Designing a minibinder for a MarR family regulator

The target is a DNA-binding MarR family transcriptional regulator from Sinobaca.

Target sequence: MNSQPADIYRVIEITERIHNTIISDFPMPDLPLNQRQVSILWFVFHHQKSSINDVARHFYISKSTASQAVSHLEKEQFLERTVNPENRREVILQLLERGRYWKAQFKEAERQLHEKYFSKIPQKDVDKMQEALENIQAIVEKEKSKN

Starting binder: MSFFDSDDDDDRRFEAFFELAFRSYEYYQYAKKNEGDDGDKVLKAKIIFVLGFPAGIVVMVTGNLEVADIVYKILQ

A model of the two together, with the target as the first chain:
């Protein structure tokens, strides 16, 4: 007959199960990085010669927080800070060999995730997901305006 | 054909997906480790994860980066 009625706790459970299933198919290498640090590394993969300020701006974090994450990525030899010889006040980030290798692995995971899962989602279901998010946004904005 | 010579749209889609999923998951894991099983923050973190993960999928499939902004505004 009908499955469980839809409610927020059931939606949370389903989402967590999907996330864990997808991640288990494409596990992160056993890297000494937390997921925020991986996200910043990914940003550098696609924004060569970006600065600490660019990272901070993109992730909506302080310059100090961005600098700490970059320092860890340097310590693990994924990337390095390089002073721009043409502008000594500009520090840019460049991938090292370990970073470039991981970039290739990430692109492959992206391709496989798309082929295995995301390309198979009917457009009507994607539209419903977007509509649901927009409806939730409206509720949140209304509640925030009361305070 | 080089991946790096293609449009940046595919890279931005996957980057947004990863950022939404990572941020949502990190909030959830942080809450679990710091609040225990019964914390109100754990439930809130799960709700944020429930929003971020599907939003990332929508962005990945459609390229509509405005959907990422929905989640960022909710997280503020």
């Amino acid at each position: 007959m009908n499955s469980q009625p839809a409610d927020i706790y059931r939606v949370i459970e389903i989402t967590e199960r999907i996330h864990n299933t997808i991640i288990s198919d494409f596990p992160m290498p056993d890297l000494p990085l937390n997921q925020r640090q991986v996200s910043i590394l990914w940003f550098v993969f696609h924004h060569q010669k970006s600065s600490i300020n660019d990272v901070a701006r993109h992730f909506y974090i302080s310059k100090s927080t961005a600098s700490q994450a970059v320092s860890h990525l340097e310590k693990e030899q994924f990337l390095e800070r390089t002073v721009n010889p043409e502008n000594r006040r500009e520090v840019i980030l460049q991938l090292l060999e370990r970073g470039r290798y991981w970039k290739a692995q990430f692109k492959e995971a992206e391709r496989q995730l798309h082929e295995k899962y995301f390309s198979k989602i009917p457009q009507k279901d994607v539209d419903k997901m977007q509509e649901a998010l927009e409806n939730i946004q409206a509720i949140v904005e209304k509640e925030k305006s009361k305070n | 054909m080089s991946f790096f010579d293609s449009d940046d749209d595919d890279d931005r889609r996957f980057e947004a997906f990863f950022e939404l999923a990572f941020r949502s998951y990190e909030y959830y894991q942080y809450a679990k480790k710091n609040e225990g099983d019964d914390g109100d923050k754990v439930l809130k973190a799960k709700i944020i994860f429930v929003l971020g993960f599907p939003a990332g999928i929508v962005v990945m499939v459609t390229g509509n980066l405005e959907v990422a902004d929905i989640v960022y505004k909710i997280l503020q």

All structures and binding outcomes here are computed predictions, not measurements.

Round 1 changes binder Phe3 to Gln, Tyr25 to Thr and Leu43 to Ile. Only Tyr25 has a steady partner, target His19. Would this variant lose grip?

Result: Yes, its predicted grip loosens, so the starting design stays. Thr25 only grazes His19, probably lacking the ring's reach.

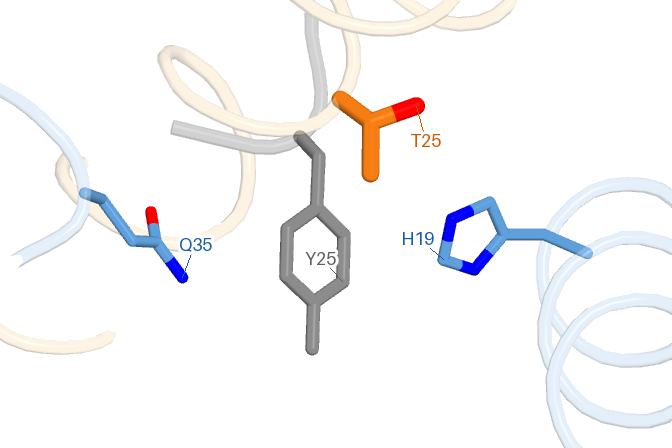
Tyr25 to Thr near target His19 and Gln35, with the old side chain gray, the new one orange and target residues blue. Here and below, any dashes link polar atoms that lie close in one sampled model; the text goes by what most predictions agree on, which may be fewer bonds.

Round 2 tries Phe49 to His, Phe53 to Leu and Pro54 to Val, all in helix 2. The phenylalanines cover target Thr15, Glu16, Ile18, His19 and Ile22, while Pro54 skims Met129 and Leu133. Is this at least as good as the best design so far?

Result: Yes, it roughly matches it in prediction, but is not kept. His49 retains only target His19, and Leu53 retains Thr15 and Ile18. Val54 settles against Met129 and Leu133, perhaps offsetting those losses.

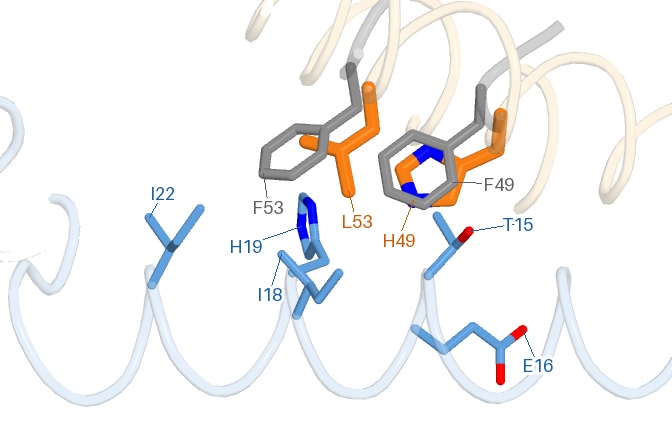
Phe53 to Leu and Phe49 to His, with target Thr15, Glu16, Ile18, His19 and Ile22.

Round 3 makes Arg23 to Trp, Phe49 to Ala and Ile70 to Leu. Arg23 brushes target Phe59, Phe49 covers Thr15, Glu16 and His19, and Ile70 meets Leu133, Glu134 and Gln137. Does this damage binding?

Result: It does; predicted binding suffers badly. The variant cannot be placed reliably, so its contacts are unknown. Losing the ring at 49 is one possible cause.

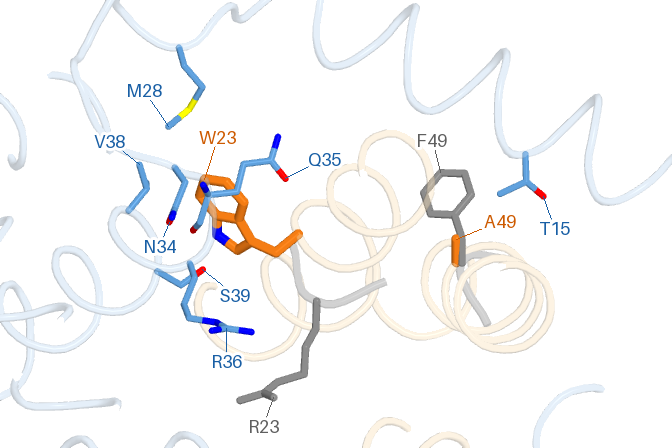
Arg23 to Trp and Phe49 to Ala laid onto the earlier design's pose, near target Thr15, Gln35 and Arg36.

Round 4 brings Glu15 to Ala, Phe22 to Tyr and Arg23 to Gln. Glu15 rests on target Trp42, and the others lightly touch Gln35 and Phe59, respectively. Will the binder engage more strongly?

Result: No, about as strongly in the model, and nothing is kept. Ala15 meets target His46, Tyr22 meets Met28, and Gln23 hydrogen-bonds to Ser39. Binder Phe14 leaves Trp42, so gains and losses may cancel.

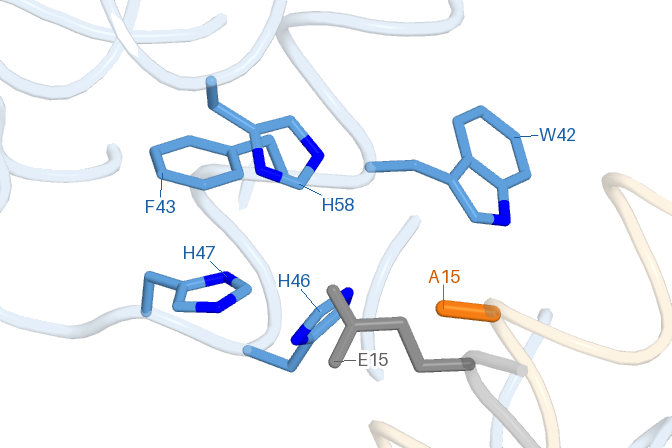
Glu15 to Ala beside target Trp42, Phe43 and His46.

Round 5 combines Glu15 to Ala, Phe18 to Trp, Ala21 to Phe and Pro54 to Val. Glu15 touches target Trp42, Phe18 touches Val38 and Phe106, Ala21 has no steady partner, and Pro54 skims Met129 and Leu133. Tighter, looser or the same?

Result: Tighter, as predicted by the model, and all four mutations carry forward. Trp18 lies against target Trp42, Phe21 reaches His19 and Phe118, Ala15 meets His46, and Val54 nestles against Met129 and Leu133. Ala15 and Val54 appeared in neutral rounds, so the new helix 1 rings plausibly help by burying more surface, though neither is tested alone.

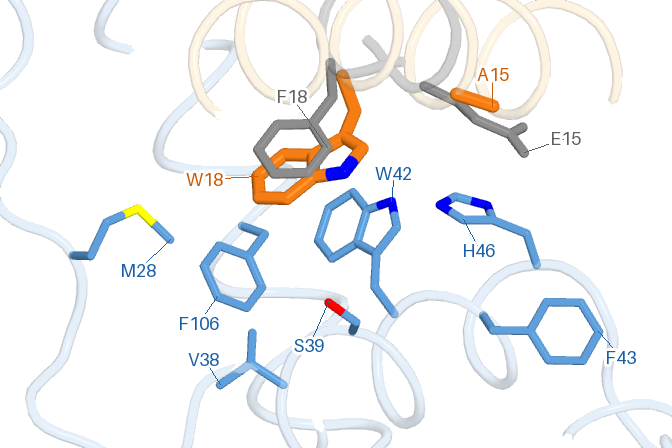
Phe18 to Trp and Glu15 to Ala, with target Val38, Trp42, His46 and Phe106.

Round 6 tests Lys32 to Ser, Lys46 to Met and Ala55 to Leu. Lys32 forms a salt bridge with target Glu16, Lys46 leans on Ile12, and Ala55 grazes Leu133. Would the grip weaken?

Result: Yes, the predicted grip loosens sharply, leaving no trustworthy bound structure. Removing the salt bridge or crowding position 55 could be responsible.

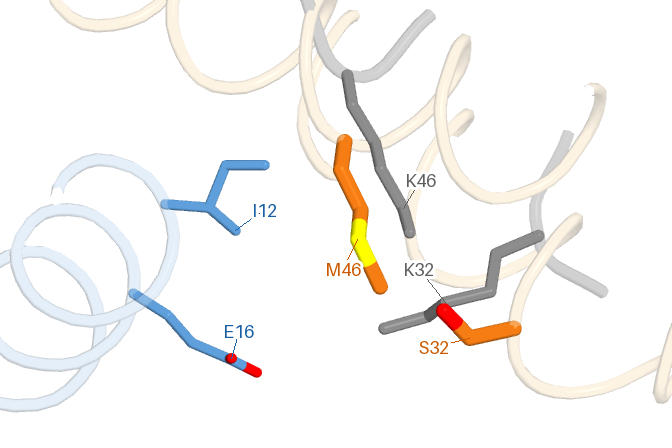
Lys46 to Met and Lys32 to Ser near target Ile12 and Glu16.

Round 7 introduces Asp11 to Leu, Phe49 to His and Met60 to Ile. Asp11 pairs with target Lys107, Phe49 covers Thr15, Glu16 and His19, and Met60 spans Glu110, His114 and Phe118. Does this at least equal the best design so far?

Result: No, it is predicted to fall short. Leu11 touches target His46, Lys103 and Lys107 but cannot form a salt bridge. His49 keeps only His19, now with a hydrogen bond, and Ile60 keeps only Phe118. Since His49 also appeared in a neutral round, the lost charge or shorter reach at 60 may matter more.

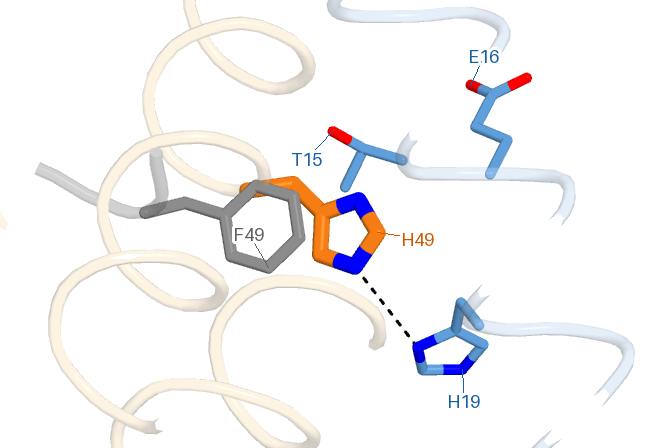
Phe49 to His beside target Thr15, Glu16 and His19.

Round 8 changes Met60 to Arg, Val67 to Tyr and Ile70 to Tyr. Met60 spans target Glu110, His114 and Phe118, while the helix 3 pair touches Gln130, Leu133, Glu134 and Gln137. Is binding harmed?

Result: It isn't; predicted binding is stable, and the best design so far stays. Arg60 gives up target Phe118 but forms a salt bridge with Glu110. Tyr67 takes over Leu133 and Glu134 as Tyr70 retains only Gln137, which looks like an even trade.

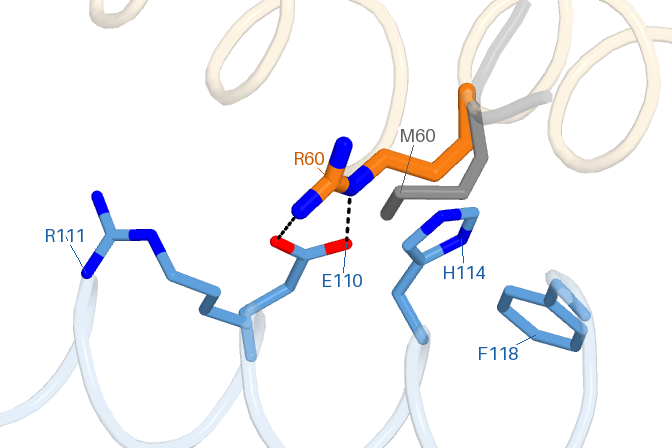
Met60 to Arg among target Glu110, His114 and Phe118.

Round 9 tries Asp11 to Trp, Ala15 to Gln, Val50 to Phe and Val54 to Lys. Asp11 pairs with target Lys107, Ala15 touches His46, Val50 touches Ile12 and Thr15, and Val54 touches Met129 and Leu133. Will engagement strengthen?

Result: No, it is predicted to be much weaker. Trp11 reaches target Phe43, His46 and His47, and Phe50 adds Ile8 and Val11, but Gln15 only brushes the surface and Lys54 loses Met129. Placing a charge against a hydrophobic patch probably costs, as may losing the salt bridge again.

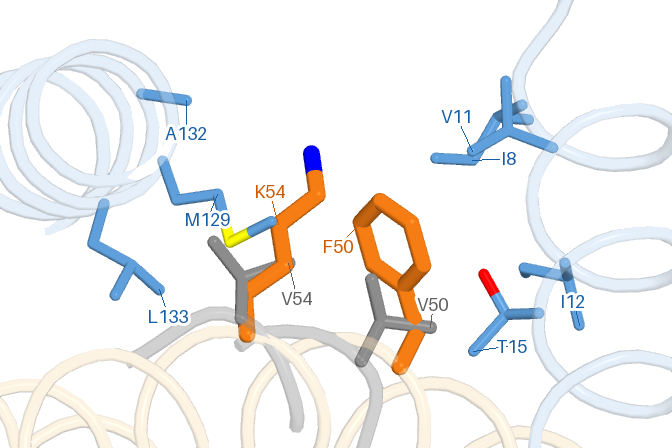
Val50 to Phe and Val54 to Lys, with target Ile12, Thr15, Met129 and Leu133.

Round 10 makes Phe14 to Trp, Arg23 to Gln and Ile74 to Leu. Phe14 contacts target Trp42, His46, Phe106, Lys107 and Glu110, Arg23 has no steady partner, and Ile74 meets Ile136 and Val140. Is the verdict tighter, looser or the same?

Result: Tighter in prediction, and all three are kept. Trp14 lies against target Glu110, Leu113 and Phe118, while binder Trp18 gains Phe26 and Leu113. Gln23 has no steady contact and Leu74 retains only Val140, so the likeliest explanation is that the tryptophans fill this largely hydrophobic surface better.

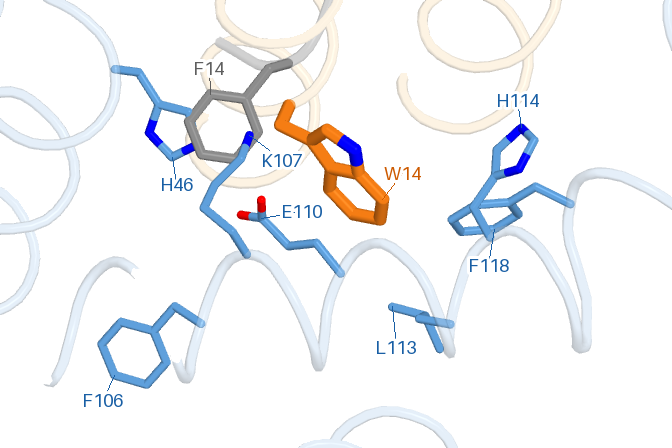
Phe14 to Trp near target Phe106, Glu110, Leu113 and Phe118.

Round 11 tests Glu19 to Asp, Lys46 to Met and Phe53 to Trp. Glu19 rests on target His58, Lys46 on Ile12, and Phe53 on Thr15, Ile18, His19 and Ile22. Would this variant lose its hold?

Result: No, its modelled hold is about the same, and it is set aside. Asp19 hydrogen-bonds to target His58, Met46 keeps Ile12, and Trp53 adds Ile23. Binder Phe21 loses target Ile22, so extra bulk may merely displace a neighbor. Met46 alone seems unlikely to explain round 6.

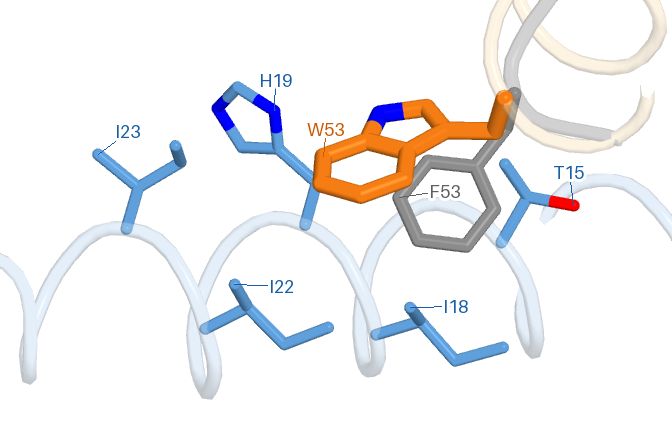
Phe53 to Trp against target Thr15, Ile18, His19, Ile22 and Ile23.

Round 12 combines Glu19 to Asp, Ser24 to Thr and Phe53 to Leu. Glu19 touches target His58, Ser24 has no steady partner, and Phe53 covers Thr15, Ile18, His19 and Ile22. Does this measure up to the best design so far?

Result: Yes, it is predicted to surpass it, and all three carry forward. Asp19 hydrogen-bonds to target His58 and touches Trp42, Thr24 has no steady contact, and Leu53 keeps Thr15 and Ile18. Binder Trp18, Phe22 and Tyr25 gain target Ile22, Ser39 and Gln35, respectively. The smaller leucine may let helix 1 settle closer, but it and Asp19 each appeared in neutral rounds, so the combination seems to matter.

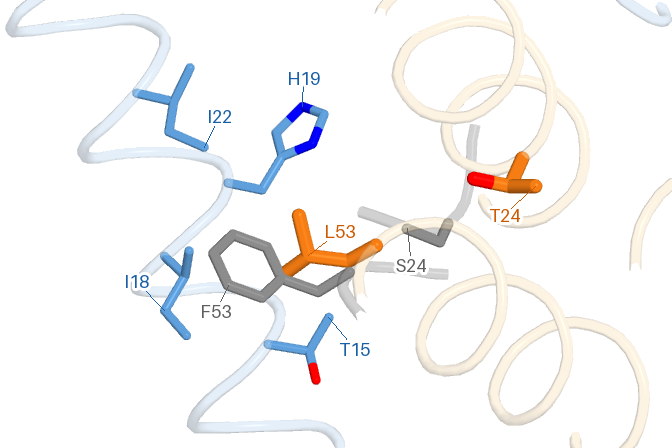
Phe53 to Leu and Ser24 to Thr, with target Thr15, Ile18, His19 and Ile22.

Round 13 brings Tyr25 to Ser, Tyr28 to Arg and Lys46 to Trp. Tyr25 touches target His19 and Gln35, Tyr28 hydrogen-bonds to Glu16, and Lys46 leans on Ile12. Do these damage binding?

Result: They do; computed binding suffers. Arg28 forms a salt bridge with target Glu16 and Trp46 touches Ile12 and Glu16, yet Ser25 scarcely reaches His19. As in round 1, losing that ring is a likely cost.

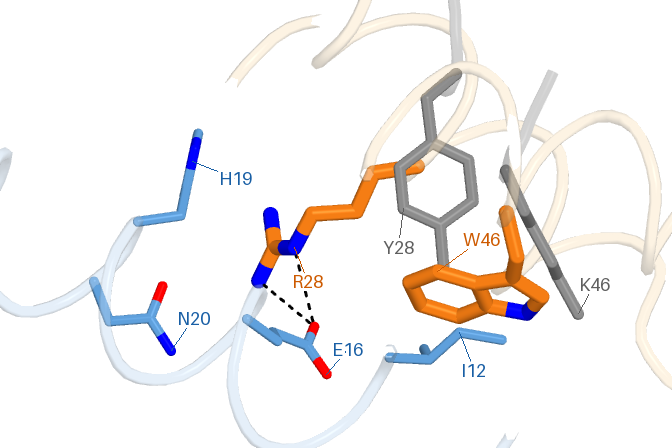
Tyr28 to Arg and Lys46 to Trp near target Ile12, Glu16 and His19.

Round 14 changes Trp18 to Val, Phe21 to Thr and Gln23 to Asp. Trp18 touches target Ile22, Phe26, Trp42, Phe106 and Leu113 and hydrogen-bonds to Glu110. Phe21 covers target His19, Ile22 and Ile23, while Gln23 now hydrogen-bonds to His58, including its backbone, and touches Tyr60. Will the binder hold more strongly?

Result: No, far less strongly in the model. Val18 keeps only target Trp42, Thr21 grazes His19, and Asp23 loses the backbone bond and Tyr60. Removing both rings probably hollows out the interface core.

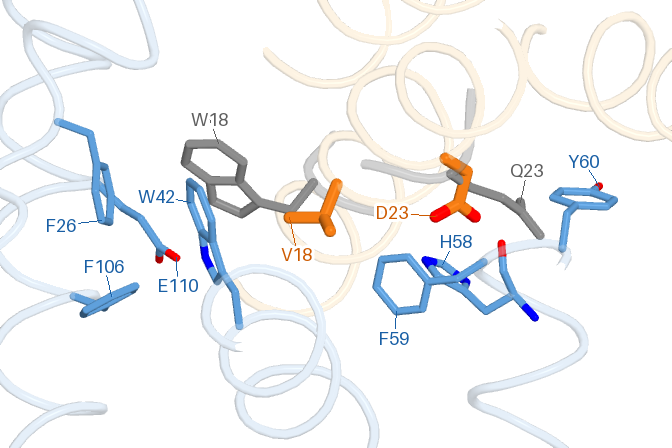
Trp18 to Val and Gln23 to Asp, with target Phe26, Trp42, His58, Tyr60 and Glu110.

Round 15 tries Gln23 to Asn, Tyr28 to Trp and Leu51 to Ile. Gln23 engages target His58 and Tyr60, Tyr28 hydrogen-bonds to Glu16, and Leu51 touches Ile136. Tighter, looser or unchanged?

Result: Looser, by prediction. Ile51 keeps target Ile136, but Trp28 touches Glu16 without a hydrogen bond, and Asn23, one carbon shorter than glutamine, has no steady partner. The missing hydrogen bonds are plausible causes.

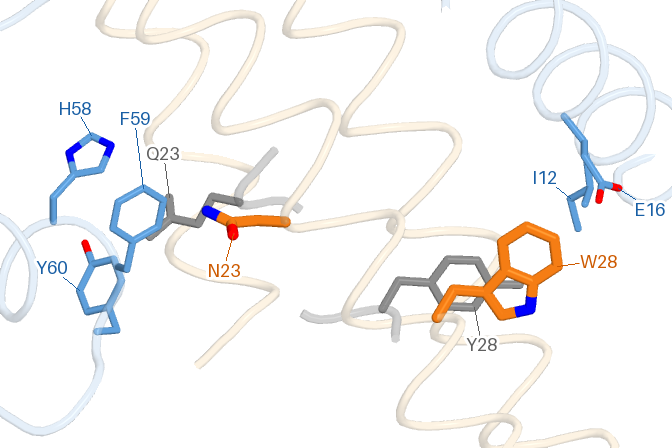
Gln23 to Asn and Tyr28 to Trp, with target Glu16, His58 and Tyr60.

Round 16 makes Glu26 to Tyr, Tyr28 to Met and Ala55 to Val. Glu26 forms a salt bridge with target Arg36 and touches Phe59, Tyr28 hydrogen-bonds to Glu16, and Ala55 meets Leu133. Would the grip slacken?

Result: Yes, the predicted grip loosens. Tyr26 keeps target Phe59 and Val55 keeps Leu133, but the Arg36 bridge disappears and Met28 only skims Ile12 and Glu16. Losing these polar anchors probably hurts.

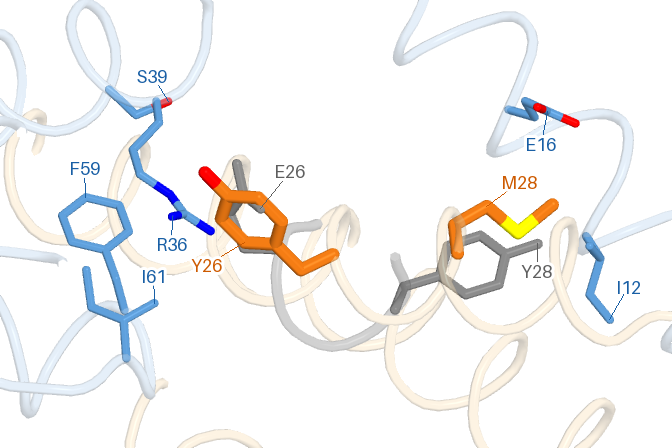
Glu26 to Tyr and Tyr28 to Met near target Glu16, Arg36 and Phe59.

The best design overall comes from round 12 and carries the mutations of rounds 5, 10 and 12. It is predicted to bind far better than the start, with a confidently modelled interface.

Final binder: MSFFDSDDDDDRRWAAFWDLFFQTYEYYQYAKKNEGDDGDKVLKAKIIFVLGLVAGIVVMVTGNLEVADIVYKLLQ

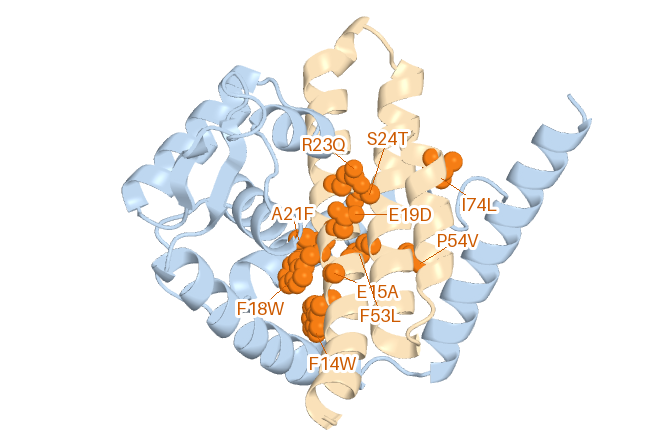
The final complex, with the target pale blue, the binder pale orange and side chains that differ from the start as orange spheres.

The predictions favor large rings on binder helix 1: Trp14 against target Leu113 and Phe118, Trp18 among Phe26, Trp42 and Phe106, and Phe21 and Tyr25 by His19. On helix 2 they favor Phe49 and Leu53 by target Thr15, and compact nonpolar Val54 and Ala55 by Leu133. They also favor polar partners of the right length and charge: binder Asp11 for target Lys107, Asp19 and Gln23 for His58, Glu26 for Arg36, and Tyr28 for Glu16.

The changes to avoid, all seen only in combination, are swapping the interface rings for small side chains, putting a charge at 54, enlarging 55, shortening Gln23, and replacing Asp11, Glu26 or Tyr28.